The target is an NADH:ubiquinone oxidoreductase 30kDa subunit domain-containing protein from Desulfovibrionaceae, or possibly one domain of it: MFANEQAVSVDTLIPECQKRFDEGLRLVGVSVVELKKDDAFDLLYHFDKDLELSHLRLTVPRLEPVPSISGVYFPALLYENEIKDQFGVNFQNILIDFGCTLYLEPEVVKSPFCTFTYVKKEKGKEEA

The starting design is a 78-residue minibinder: QKFREQFDRRQLRRWIKRFYRLAKRYKRRYKRSGGDDDDDDIRAILLEFLKKFVEAFENGDEEEAIEILEEFFEKLAQ

A model of the two together, with the target as the first chain:
């Protein structure tokens, strides 16, 4: 848990990102943690202004649609594509969606969500 | 200047380098799959953008690569 962390939902994510953009915060990263016990993901959006970090936390069931923030913060399109490709998060409306072709063999991609398993989950797990 | 303002200088260079690697991979794989639907116009626009960006980056024209990104993303934001 980060000191300047705020929980959001799929309905409040974009408004909260827009508020931060208007305040001059820069998006410095997006992280994902797979919550296997709950069949869910924790998504963390990391912001910076004047060396002061802040965060939004979104917890969603594995298949729940997540609105892309790339229309507010263009850098997110890279992070969202990477996360979708590696973990199968169901991002909606990424500005440039590479369709799960970035890190996976073409013959493995069979789903619009790219939800097939990555066998090395303990190595690929990332903490914010 | 919406796109460039979202980065400091070091972050922008790192982001562009990662984007370049993904853009090259996408171009290779997308050509292999081939399609012939209403998506062809959008697909062609994206591939032309990626081609221009990749060429600029490989030529060492960092400022041109950034300008290509800015122009494309400004069109997407409207």
């Amino acid at each position: 848990m980060f000191a300047n962390e705020q929980a959001v939902s799929v309905d409040t994510l974009i408004p909260e990102c827009q508020k931060r953009f208007d305040e001059g915060l820069r998006l410095v990263g997006v992280s994902v943690v797979e919550l296997k016990k709950d069949d869910a993901f924790d998504l963390l959006y990391h912001f910076d202004k004047d060396l002061e970090l802040s965060h939004l936390r979104l917890t969603v069931p594995r298949l729940e649609p997540v609105p892309s923030i790339s229309g507010v913060y263009f850098p997110a399109l890279l992070y969202e594509n990477e996360i979708k490709d590696q973990f199968g998060v169901n991002f909606q409306n990424i500005l440039i969606d590479f369709g799960c072709t970035l890190y996976l063999e073409p013959e493995v991609v069979k789903s619009p969500f790219c939800t097939f398993t990555y066998v090395k989950k303990e190595k690929g797990k990332e903490e914010a | 200047q919406k796109f460039r303002e979202q980065f400091d200088r070091r972050q922008l260079r790192r982001w562009i380098k990662r984007f370049y690697r993904l853009a090259k991979r996408y171009k290779r794989r997308y050509k292999r799959s081939g399609g012939d639907d209403d998506d062809d116009d959008i697909r062609a626009i994206l591939l032309e953008f990626l081609k221009k960006f990749v060429e600029a980056f490989e030529n060492g024209d960092e400022e041109e690569a950034i300008e290509i990104l800015e122009e494309f993303f400004e069109k997407l934001a409207q």

The site on the target is mostly hydrophobic. A helical stretch presents Phe74, Pro75, Leu77 and Leu78, flanked by Phe21 and the acidic Glu82, while loops contribute Leu95, Ile96, Phe98 and Leu102. The binder covers this surface with its N-terminal loop and three helices.

All structures and outcomes here come from computation, not from experiment. Each variant is built on the baseline, the best design so far, and compared with it.

## Variant 1: E5M, Q6R, Y26W, R32Q

Think of E5M, Q6R, Y26W and R32Q together as a large downgrade to predicted binding. In the baseline, binder Gln6 hydrogen-bonds to the backbone of target Phe74, and binder Tyr26 rests on target Phe98; the other two positions contribute little contact. The variant cannot be placed reliably on the target. Disturbing position 6 or 26 is a plausible cause, but neither is tested alone.

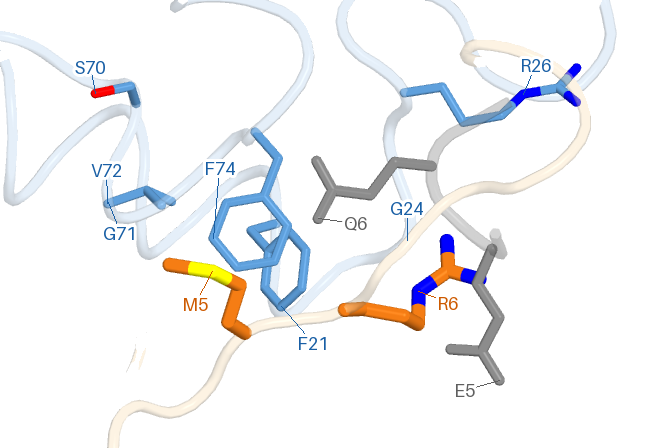
Q6R and E5M laid onto the baseline pose near target Phe21, Arg26 and Phe74, with old side chains gray, new ones orange and target residues blue. Each close-up shows one of several predicted models, with close polar atoms joined by dashes; some don't hold up in repeat predictions, and the text doesn't count them.

## Variant 2: F19V

It would seem that F19V leaves predicted affinity for the target much lower. Binder Phe19 lies against target Leu77 and Phe98, and with valine no dependable binding mode emerges. Valine is also hydrophobic, so this single mutation suggests that the position needs the ring's reach or shape.

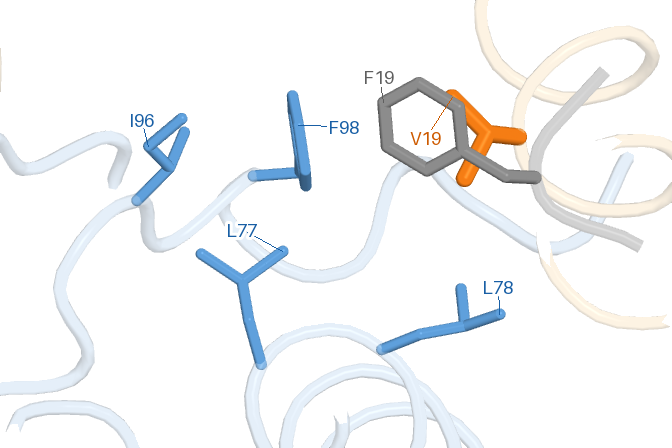
F19V beside target Leu77, Leu78, Ile96 and Phe98.

## Variant 3: E5W, Q6R, R18I, R29H

Next to the baseline, the variant with E5W, Q6R, R18I and R29H is predicted to bind far worse. The binder again loses Gln6, along with Arg18, which forms a salt bridge with target Glu82, and Arg29, which hydrogen-bonds to the backbone of target Thr101. The new complex is too uncertain to inspect. Q6R is shared with variant 1, making it a suspect without proving it responsible.

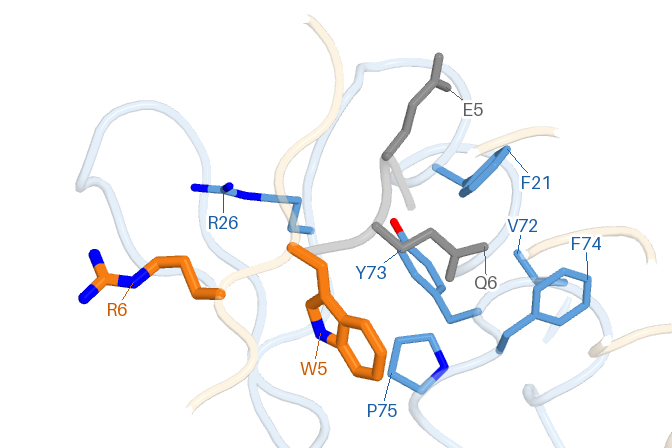
Q6R and E5W laid onto the baseline pose near target Phe21, Arg26, Phe74 and Pro75.

## Variant 4: F3V, R43L

Within the binder, the F3V and R43L changes sharply decrease computed affinity. Binder Phe3 leans on target Phe74, whereas binder Arg43 has no lasting target contact. Losing the aromatic pairing might matter, but without a trustworthy pose or separate tests, the cause stays open.

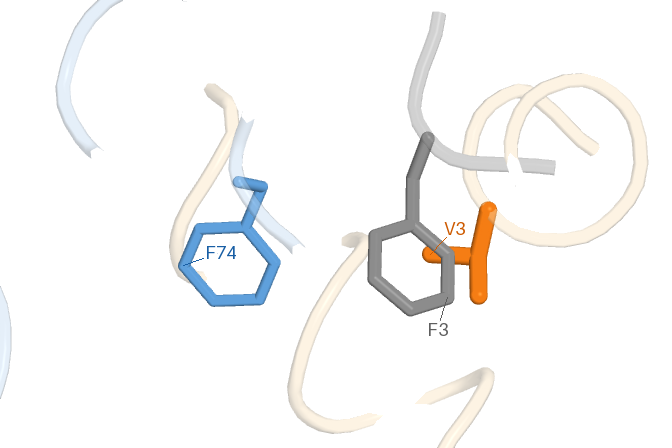
F3V beside target Phe74.

## Variant 5: F3V, R29M

The variant with F3V and R29M shows poorer predicted binding. Binder Val3 loses hold of target Phe74. Binder Met29 still touches target Thr101 but cannot donate arginine's hydrogen bond, and binder Arg25 now bonds to that backbone. The binder shifts, losing the bond from its Gln6 to target Phe74 and the contact between its Leu76 and target Ile96. The cost may therefore be spread across the interface.

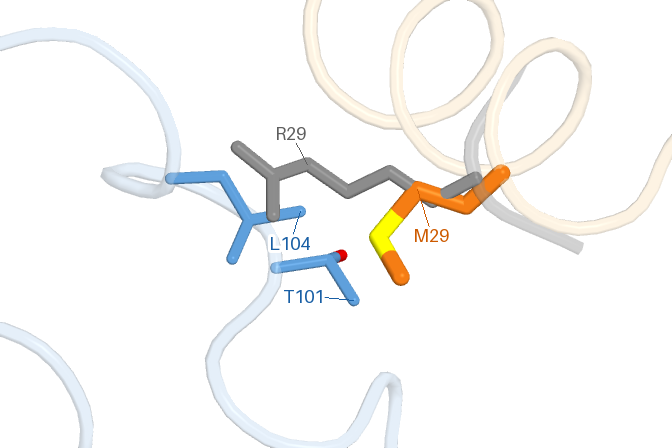
R29M near target Thr101 and Leu104, with the old binder laid onto the new pose.

## Variant 6: Q11F, R18E, L22E, R25H

Think of Q11F, R18E, L22E and R25H as a severe downgrade to modelled binding. In the baseline, binder Gln11 only grazes the target, while binder Arg18, Leu22 and Arg25 engage the patch around target Leu78, Glu82 and Leu102. The variant finds no convincing placement. Putting two glutamates near target Glu82 probably turns attraction into repulsion, although the other mutations may contribute.

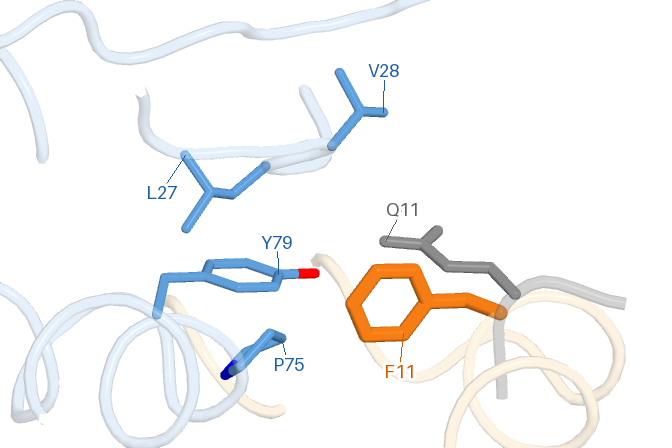
Q11F laid onto the baseline pose near target Leu27, Val28, Pro75 and Tyr79.

## Variant 7: L22R, I42R, F73W, A77R

It would seem that L22R, I42R, F73W and A77R leave predicted affinity higher. Where binder Leu22 touches target Leu78 and Leu102, Arg22 lies along target Glu82 and Phe98 and forms a salt bridge with Asp85. Arginine suits such a border, offering a hydrocarbon stem for packing and a positive tip for the acid.

As the pose shifts, binder Trp73 keeps its predecessor's contact with target Phe74 but leaves Leu77 and Ile96, and binder Phe19 picks up target Ile96. Binder Arg42 and Arg77 make no persistent contact. The salt bridge is an attractive explanation, though not an isolated one. All four mutations enter the baseline.

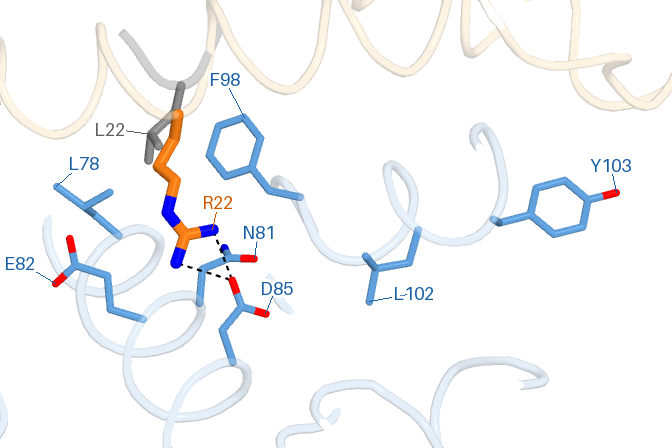
L22R among target Leu78, Glu82, Asp85, Phe98 and Leu102.

## Variant 8: R18N

Next to the baseline, the R18N variant is expected to bind about equally well. The shorter, neutral asparagine gives up the salt bridge to target Glu82 and only brushes target Leu78, which binder Phe19 now contacts. The bridge appears dispensable here, perhaps because that packing compensates. The baseline keeps Arg18.

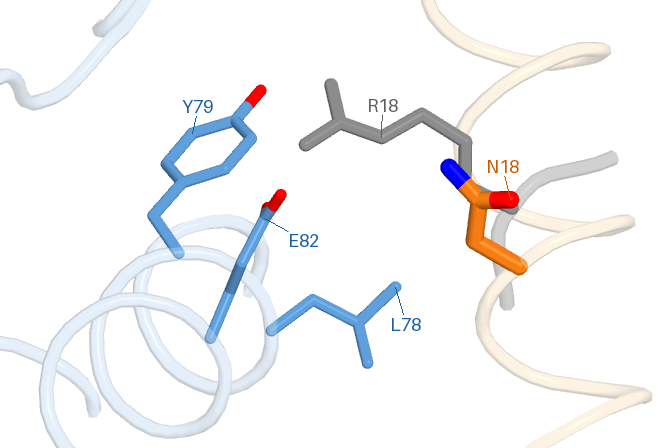
R18N beside target Leu78, Tyr79 and Glu82.

## Variant 9: D36V, F72R

Within the binder, D36V and F72R do not appreciably alter predicted affinity. Binder position 36 has no stable contact before or after. Replacing binder Phe72 removes its contact with target Ile96, but the pose adjusts and binder Phe49 takes over, while binder Gln1 leaves target Phe21. One ring seems able to stand in for another. Neither mutation is kept.

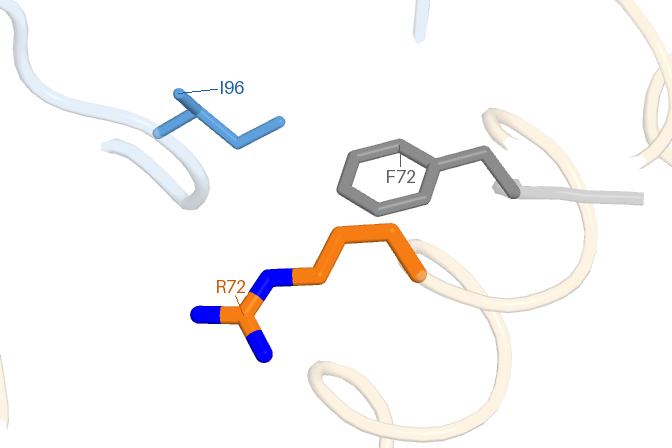
F72R beside target Ile96.

## Variant 10: Q11E

The Q11E variant shows essentially unchanged predicted binding. In the current baseline, binder Gln11 hydrogen-bonds to target Tyr79 and the backbone of target Leu27. Glutamate trades these for a salt bridge with target Arg26, and binder Phe19 gains contact with target Leu78. The exchange looks roughly even, and the baseline retains Gln11.

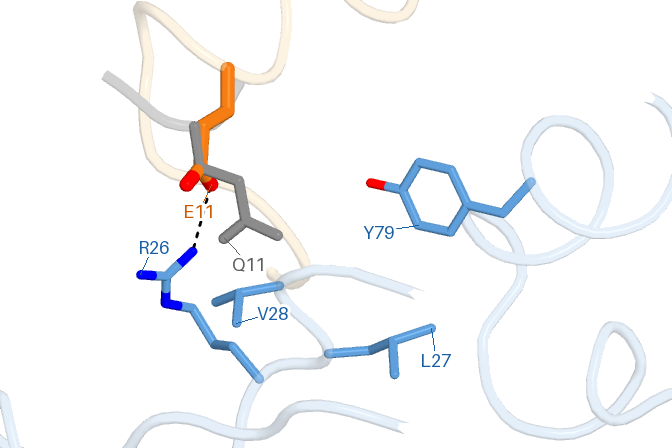
Q11E near target Arg26, Leu27, Val28 and Tyr79.

## Variant 11: Q1E, F19K

Think of Q1E with F19K as a major downgrade to expected binding. Binder Gln1 rests on target Phe21, and binder Phe19 sits among target Leu77, Ile96 and Phe98. The variant yields no reliable complex. Burying lysine's charge in that hydrophobic cluster would cost it favorable interactions with water, a likely cause, though Q1E may share the blame.

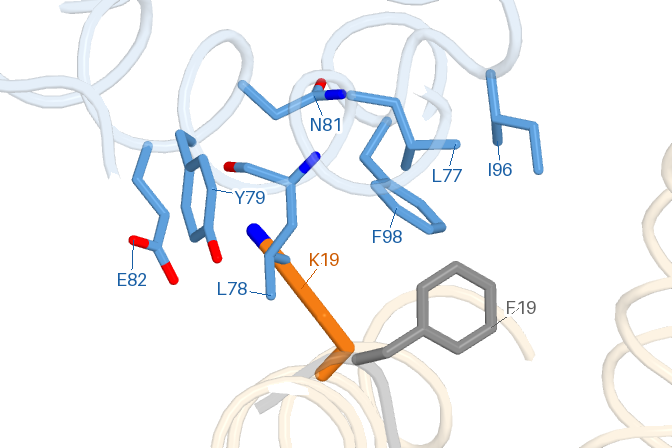
F19K laid onto the baseline pose near target Leu77, Asn81, Ile96 and Phe98.

## Variant 12: F19K, F72L

It would seem that F19K with F72L leaves computed affinity far lower. Both binder phenylalanines touch target Ile96, and without them the binder's placement becomes uncertain. Position 72 tolerates arginine in variant 9, whereas every replacement of Phe19 accompanies a large loss, so the evidence points mainly to F19K.

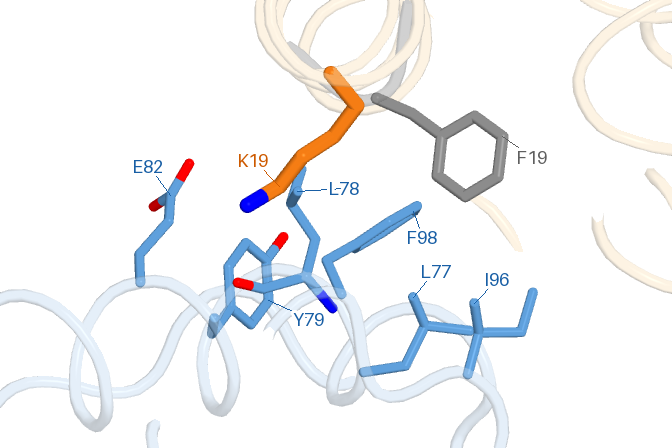
F19K laid onto the baseline pose near target Leu77, Leu78, Ile96 and Phe98.

## Variant 13: F3V, S33A

Next to the baseline, the variant with F3V and S33A is predicted to bind better. Binder Val3 now preserves the contact with target Phe74, and binder Leu69 joins it there. Binder position 33 has no steady partner on the target either way, though alanine generally favors a helix more than serine does.

F3V accompanies losses in variants 4 and 5, so its effect may depend on its surroundings, which now include binder Trp73 and a shifted pose. S33A could also account for the gain. Both mutations are carried forward.

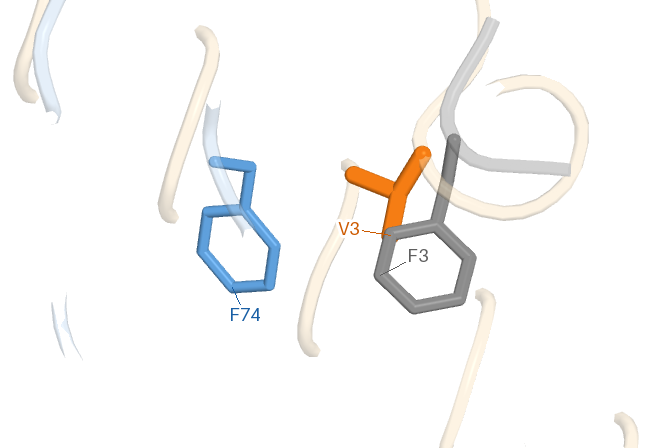
F3V next to target Phe74.

## Variant 14: W15F

Within the binder, the W15F change increases modelled affinity. Phenylalanine keeps the packing against target Phe74, Pro75 and Leu78, but gives up Leu77, Tyr79 and a hydrogen bond to the Pro75 backbone. Binder Arg18 also leaves target Leu78. These lost contacts do not explain the gain; perhaps the smaller ring fits more easily. W15F joins the baseline.

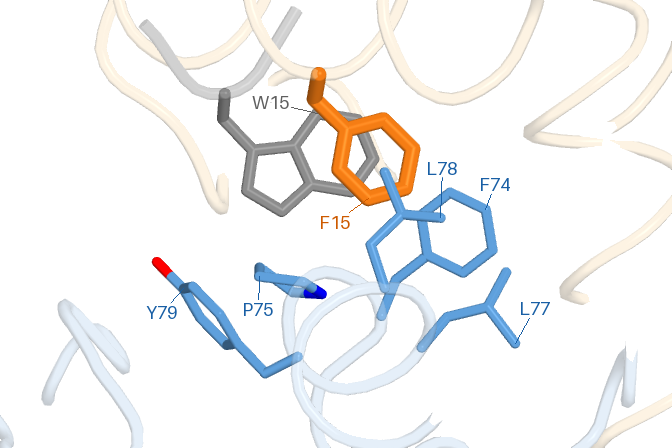
W15F among target Phe74, Pro75, Leu77, Leu78 and Tyr79.

## Variant 15: R18K, R43L

The variant with R18K and R43L shows better predicted binding. Binder Lys18 preserves the salt bridge with target Glu82, and binder position 43 remains without a regular contact. The pose shifts, bringing binder Trp73 against target Tyr73. That packing may help, but neither mutation can be credited alone. Both are kept.

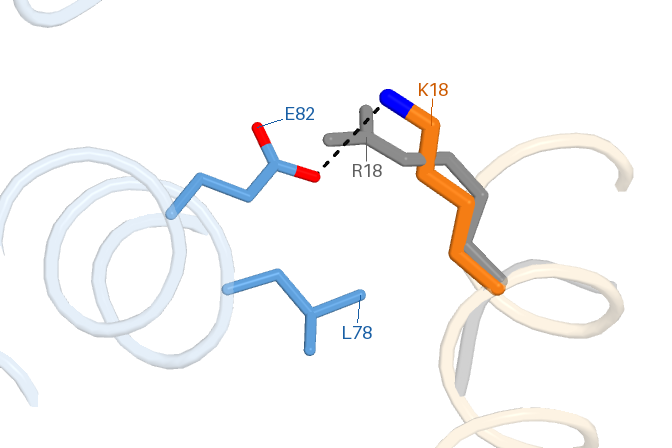
R18K near target Leu78 and Glu82, with the old binder laid onto the new pose.

## Variant 16: F7Y

Think of F7Y as a steep downgrade to predicted binding. Binder Phe7 nestles against target Phe74 and Pro75, and the tyrosine variant has no credible pose. The only addition is a hydroxyl, which suggests that the ring's tip lacks room or a polar partner. The baseline keeps Phe7.

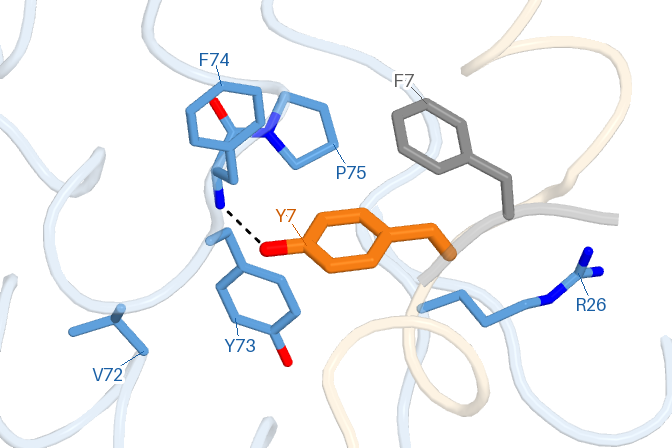
F7Y near target Arg26, Tyr73, Phe74 and Pro75.

## The resulting design

The best design is variant 15, which carries F3V, W15F, R18K, L22R, S33A, I42R, R43L, F73W and A77R: QKVREQFDRRQLRRFIKKFYRRAKRYKRRYKRAGGDDDDDDRLAILLEFLKKFVEAFENGDEEEAIEILEEFWEKLRQ

It is predicted to bind far better than the start, and its interface is modelled with confidence. It includes both mutations from variant 4, showing that a pair harmful in one background can belong in another.

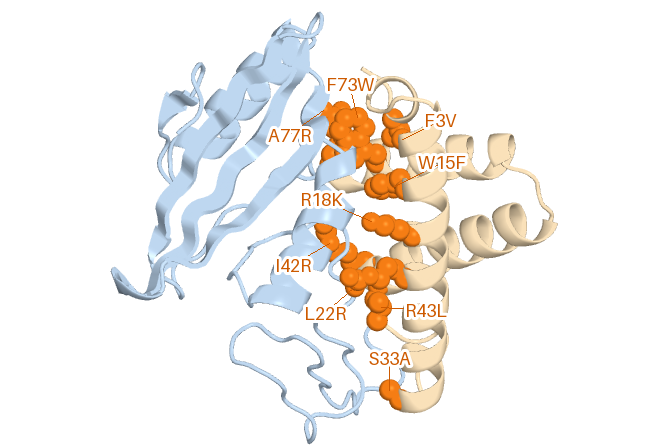
The whole final complex, with the target pale blue, the binder pale orange and side chains that differ from the start as orange spheres.

## What this target wants

The predictions favor a hydrophobic center built from phenylalanines. Binder Phe19 covers target Leu77, Leu78, Ile96 and Phe98, while binder Phe7 and Phe15 meet target Phe74 and Pro75. Binder Val3, Leu69 and Trp73 also gather around target Phe74, and binder Gln6 hydrogen-bonds to its backbone. Binder Tyr26, Leu46 and Leu76 extend the packing along the target's loops, and binder Trp73 and Arg77 now bond to the backbone of target Ser70 and Gly71, respectively.

At the acidic edge, the predictions favor positive side chains, with binder Arg22 facing target Asp85 and binder Lys18 facing target Glu82, although asparagine is tolerated at position 18 in an earlier baseline. They argue against shrinking binder Phe19, adding a hydroxyl to Phe7 or returning to tryptophan at position 15. With less certainty, since these mutations never occur alone, they also disfavor lysine at binder position 19, arginine at 6 and glutamates at 18 and 22.